# Reading a minibinder's interface with a Desulfovibrio regulator

The starting design is an 80-residue minibinder that rests mainly through its second helix against a helix-turn-helix transcriptional regulator from Desulfovibrio.

Target sequence: MIEVSPSHQLLSAAQIYKMFSISKTTFYRWIDEGFFEPGLRLGPNCVRWRASTVNAFIEKREKQTQLERYTC

Starting design: SDDADADDDGDGDAELRAYKRRVVRILRRRGRYSRRRVRRMARRNDPDYIILSRRLGSPERAVRTMADQIEAALRREDAQ

The two are predicted to dock like this:
């Protein structure tokens, strides 16, 4: 019997756009504009993103902006 | 393809709108920057603002940082 990892590491569109504090429409526009990757189709009406994909997007943007460390 | 009541939350983009409004306000006070140029650059940096705001835990600091970066770019263009 194959152990099934929890699918909770996969995120829905709603989980992502709520994390970013953006609308659903804006989220899909970001995908269309190439800011964010399209999701994985896992079945009818079931599109998901890996949490690692979301984290990679965050890290890429932090690197591109060259965020400075906090200073008073 | 839009549903009726497409945004059930109603304020899904409120933070992004506030960020762009504040950057425009800041830069208009600092100098004679075009509202349209500033807003366009702020919009292109929407993802970066969201990420920076989370990282710093302060939307106010994120807005200020974005304004400084946009101003530097505009000054460089205007100086050439």

Binder helix 2 lays P47, I50 and I51 across a largely hydrophobic target surface that includes F20, W30, F35 and I58. The binder's opening loop and helix 1 reach target I22, S23 and T26. Both chains have an R61 and a T65, so watch which is meant.

However plausible they look, all structures and binding effects here are computed, not measured. Each candidate is compared with the reference, the best design up to that point.

## The opening loop and helix 2

Problem: True or false: G12D, in the opening loop, would boost the binder's predicted affinity.

Solution: False; predicted affinity goes down. Binder G12 forms a backbone-to-backbone hydrogen bond with target S23, and the aspartate candidate cannot be placed reliably. Glycine may allow a bend or close approach that a side chain hinders.

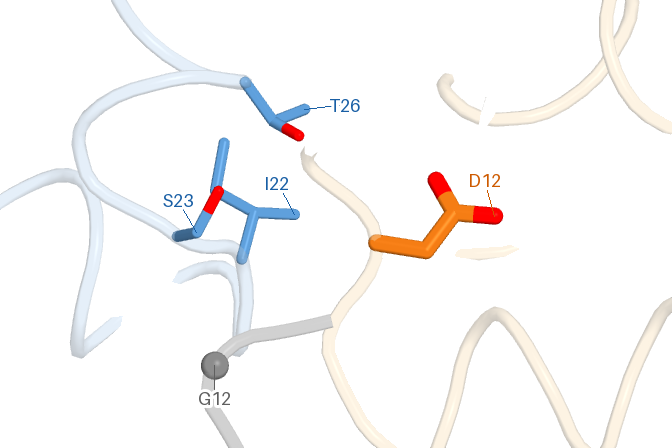
G12D overlaid on the reference pose, with the old residue in gray, the new in orange, and target I22, S23 and T26 in blue. Throughout, dashed lines are the polar contacts of just the one model drawn; a bond that most other predictions lack is treated as absent in the text.

Problem: Is the L52E candidate, altered in helix 2, expected to bind more tightly than the reference?

Solution: No, less tightly, by prediction. Binder L52 lies against target L67, whereas glutamate yields no dependable arrangement. A charged group is probably a poor partner for that leucine.

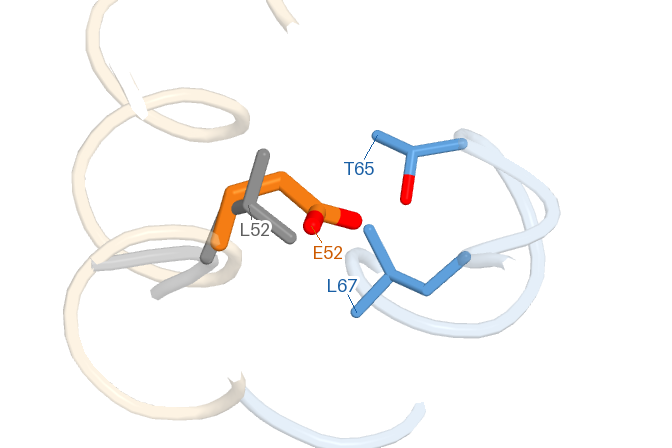
L52E overlaid on the reference pose, beside target T65 and L67.

Problem: Say whether I51F, in helix 2, hurts or helps modelled binding.

Solution: It hurts greatly in the model. Binder I51 nestles among target I58, R61 and E62, and with phenylalanine the complex becomes uncertain. The rigid ring may not fit that space.

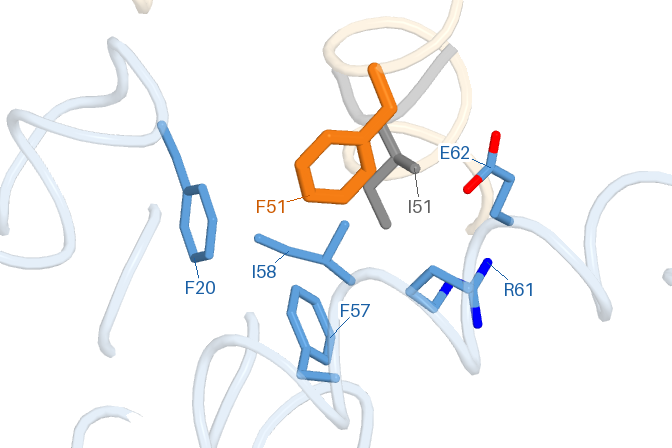
I51F among target F20, F57, I58, R61 and E62.

Problem: How would I51L change the binder's engagement with the target?

Solution: It sharply weakens predicted engagement. Leucine matches isoleucine in size, yet no convincing fit against target I58, R61 and E62 emerges. Bulk alone therefore cannot explain this position; isoleucine's branching near the backbone probably matters.

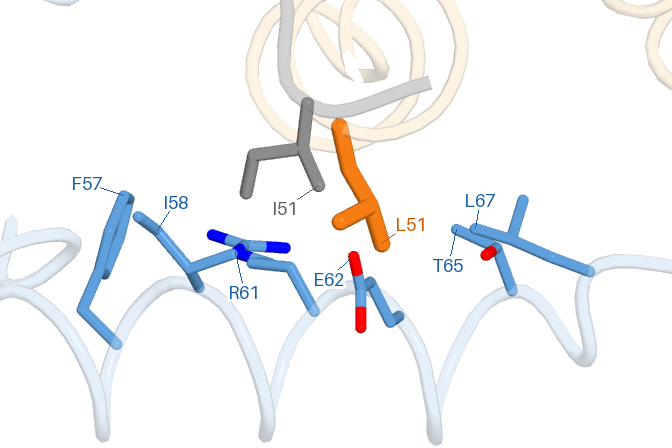
I51L overlaid on the reference pose, with target F57, I58, R61, E62, T65 and L67.

Problem: Is I51W an upgrade over the reference for binding?

Solution: No, it is a large predicted downgrade, again without a trustworthy placement. Three different hydrophobic replacements fare badly, suggesting that the site selects for isoleucine's particular shape.

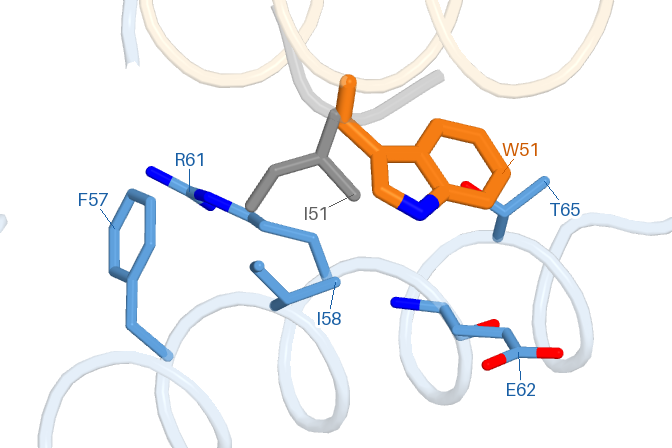
I51W among target F57, I58, R61, E62 and T65.

Problem: True or false: D48E, in helix 2, would raise computed affinity.

Solution: False; computed affinity falls. Binder D48 forms a salt bridge with target R61 and touches target T65, while the candidate's position is unresolved. Glutamate keeps the charge, so its extra length is the likely difficulty.

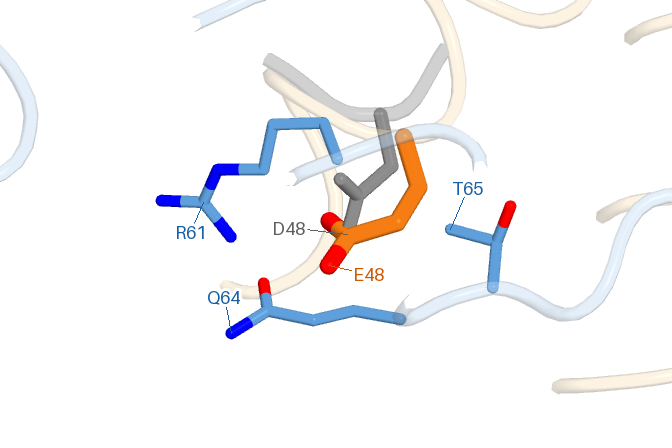
D48E overlaid on the reference pose, near target R61, Q64 and T65.

Problem: Does the P47Q candidate, altered in helix 2, bind more tightly than the reference in the model?

Solution: No, it is predicted to bind far less tightly. Binder P47 sits against target W30, F35 and R61; glutamine gives no reliable complex. Proline's compact ring plausibly suits those aromatic side chains, and it may also set the local backbone shape.

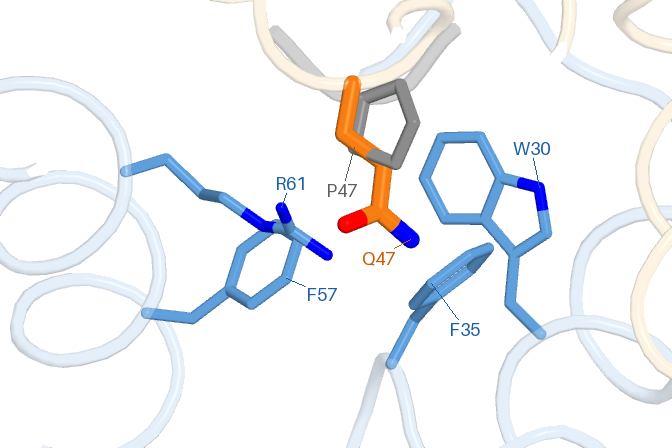
P47Q overlaid on the reference pose, with target W30, F35, F57 and R61.

## Across the three helices

Problem: Say whether L16K, in helix 1, hurts or helps predicted binding.

Solution: It hurts predicted binding severely. Binder L16 makes a nonpolar contact with target I22, and lysine leaves the docking in doubt. Bringing a charge into that contact is probably costly.

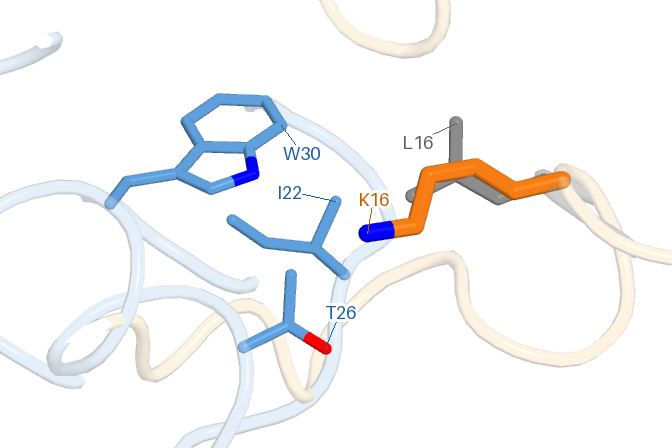
L16K overlaid on the reference pose, near target I22, T26 and W30.

Problem: How would R55F in helix 2, together with R61M in helix 3, change the binder's engagement?

Solution: The pair greatly weakens modelled engagement. In the reference, binder R55 leans on target L67, while binder R61 has no lasting partner on the target. The candidate finds no clear seat, and neither replacement can be blamed separately.

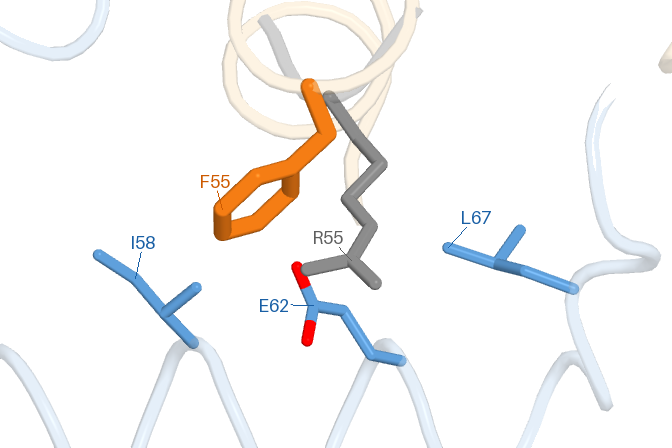
R55F overlaid on the reference pose, beside target I58, E62 and L67.

Problem: Is T65I, in binder helix 3, an upgrade over the reference?

Solution: Yes, it is a large predicted upgrade, and this candidate becomes the reference. Threonine has no consistent target contact, but isoleucine meets target Y70, whose ring offers a good surface for a nonpolar side chain.

Other contacts shift too. Binder I51 reaches target F20, binder R55 forms a salt bridge with target E62, and binder L56 meets target L67. Meanwhile binder L16 leaves target I22, and binder D13 loses part of its contact with target S23. One new anchor seems to adjust how the whole binder sits.

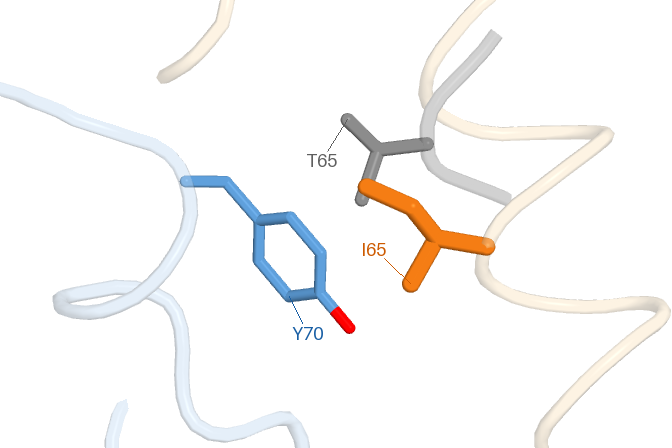
T65I beside target Y70.

Problem: True or false: R61T, in binder helix 3, would boost expected affinity.

Solution: False; expected affinity drops. In the current reference, binder R61 hydrogen-bonds to the backbone of target Y70, which threonine is presumably too short to reach. Binder I51 also loses target F20, although binder D13 recovers its fuller contact with target S23.

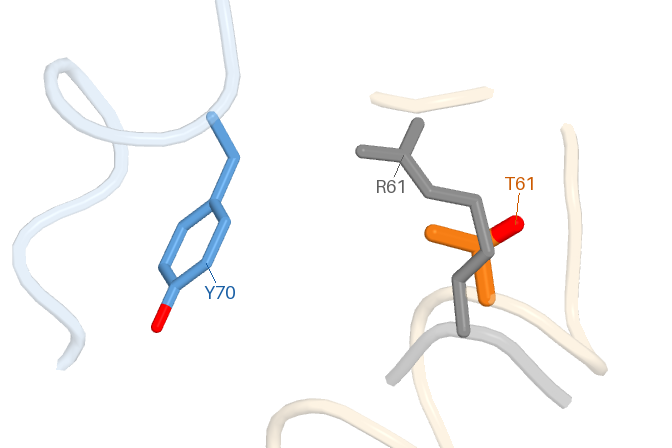
R61T shown with target Y70.

## Helix 2 around target W30, and the acidic loop

Problem: Is the D46E candidate, altered in helix 2, predicted to bind more tightly than the reference?

Solution: Yes, more tightly in the model, so D46E joins T65I in the reference. Glutamate keeps aspartate's salt bridge with target R29 and adds both a hydrogen bond and packing with target W30, probably thanks to its longer reach. Elsewhere, binder D3 gains a salt bridge with target K24. The same replacement is unfavorable at binder position 48, so the useful length depends on the site.

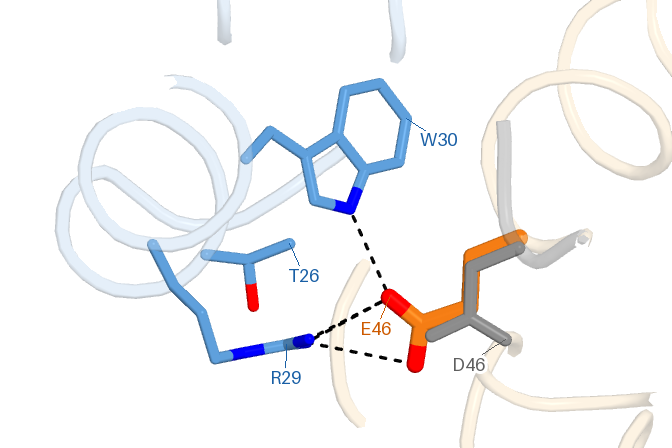
D46E near target T26, R29 and W30.

Problem: Say whether P47R hurts or helps computed binding.

Solution: It hurts computed binding badly. Binder P47 is now surrounded by target W30, F35, F57 and R61, and arginine produces no credible fit. As with glutamine, a long polar side chain seems unsuited to this aromatic pocket, and target R61 may also repel the added charge.

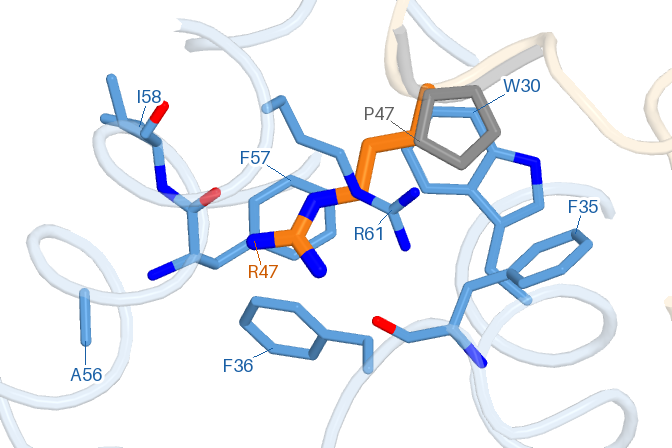
P47R overlaid on the reference pose, among target W30, F35, F36, A56, F57, I58 and R61.

Problem: How would D2N, in the opening loop, change the binder's engagement?

Solution: It leaves predicted engagement about the same, and the reference stands. Neither residue holds on to the target. Binder D13 gains contact with target S23 while binder D3 loses its salt bridge with target K24, with little apparent net effect.

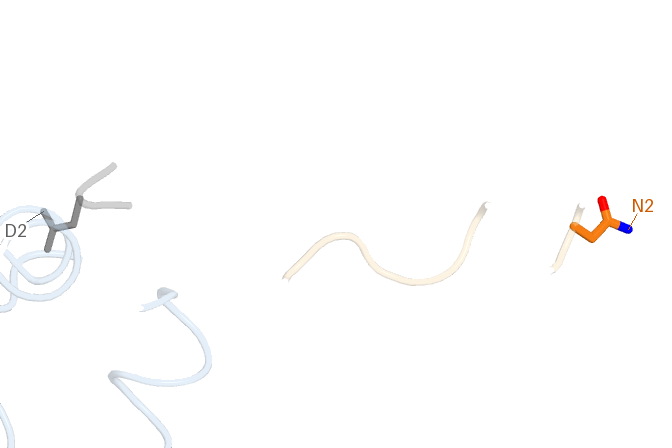
D2N with the reference binder overlaid on the candidate's pose, and no target residue near enough to draw.

Problem: Is R43L, in helix 2, an upgrade over the reference?

Solution: No, it is a predicted sideways move and is not kept. Binder R43 forms a salt bridge with target E33 but also lies against the like-charged target R29. Leucine only grazes target R29 and F35, so losing an attraction and a repulsion may roughly balance. Binder I51 also loses target F20 and I58, and binder D3 its salt bridge with target K24.

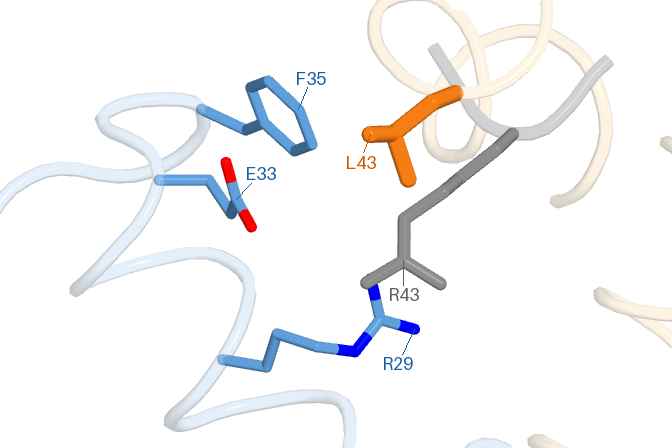
R43L near target R29, E33 and F35.

Problem: True or false: D3A in the opening loop, with D48N in helix 2, would boost predicted affinity.

Solution: True, predicted affinity goes up, and both replacements enter the reference. Alanine gives up binder D3's contacts with target K24. Binder N48 trades the salt bridge with target R61 for a hydrogen bond, while keeping a hydrogen bond to target Q64 and contact with target T65. Binder I51 loses target I58. These contacts do not explain the gain, and neither replacement can be credited alone.

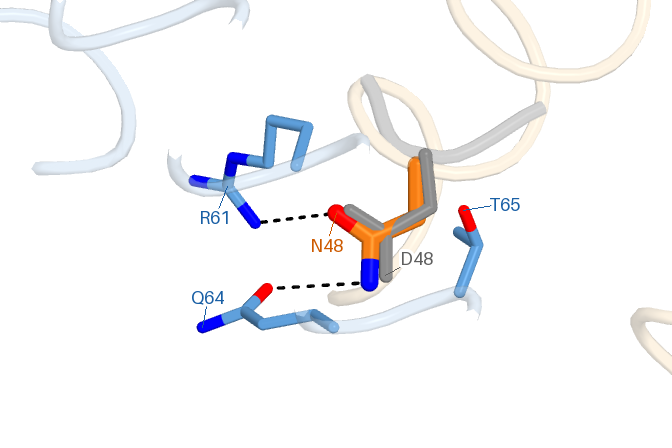
D48N beside target R61, Q64 and T65.

Problem: Is the D13L candidate, altered in the opening loop, expected to bind more tightly than the reference?

Solution: No, about as tightly by prediction, so the reference stays. Binder D13 hydrogen-bonds to target S23 and T26, whereas leucine merely brushes T26. New contacts from binder R54 to target S21 and binder R55 to target I2 may compensate.

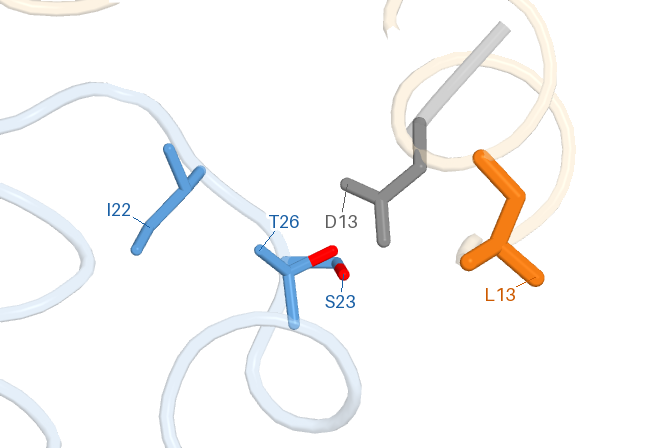
D13L near target I22, S23 and T26.

## The whole interface

The best design carries D3A, D46E, D48N and T65I. It is predicted to bind far better than the start, with a confidently modelled interface.

Final design: SDAADADDDGDGDAELRAYKRRVVRILRRRGRYSRRRVRRMARRNEPNYIILSRRLGSPERAVRIMADQIEAALRREDAQ

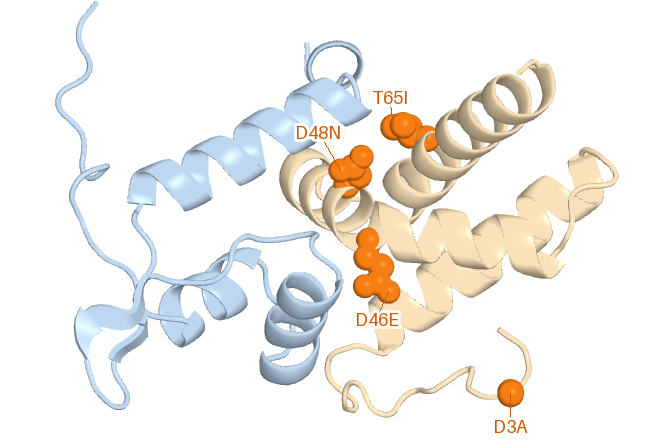
The final complex, with the target pale blue, the binder pale orange, and side chains that differ from the start as orange spheres.

The predictions favor a closely fitted core on binder helix 2: proline at 47 against target W30, F35 and F57, and isoleucine at 51 against target F20 and R61. On helix 3, they favor a nonpolar isoleucine at binder 65 to meet target Y70, and arginine over threonine at binder 61.

Around that core, they favor glutamate at binder 46, long enough to reach target R29 and W30. Binder 48 appears to need a short polar side chain facing target R61 and Q64, with asparagine favored in combination with D3A. Binder positions 2, 13 and 43 tolerate the replacements tried.

The predictions argue against swapping binder L16 for lysine or L52 for glutamate, putting aspartate at G12, or combining R55F with R61M. Within the binder's core, they strongly disfavor long polar residues at 47 and differently shaped hydrophobic residues at 51, even leucine.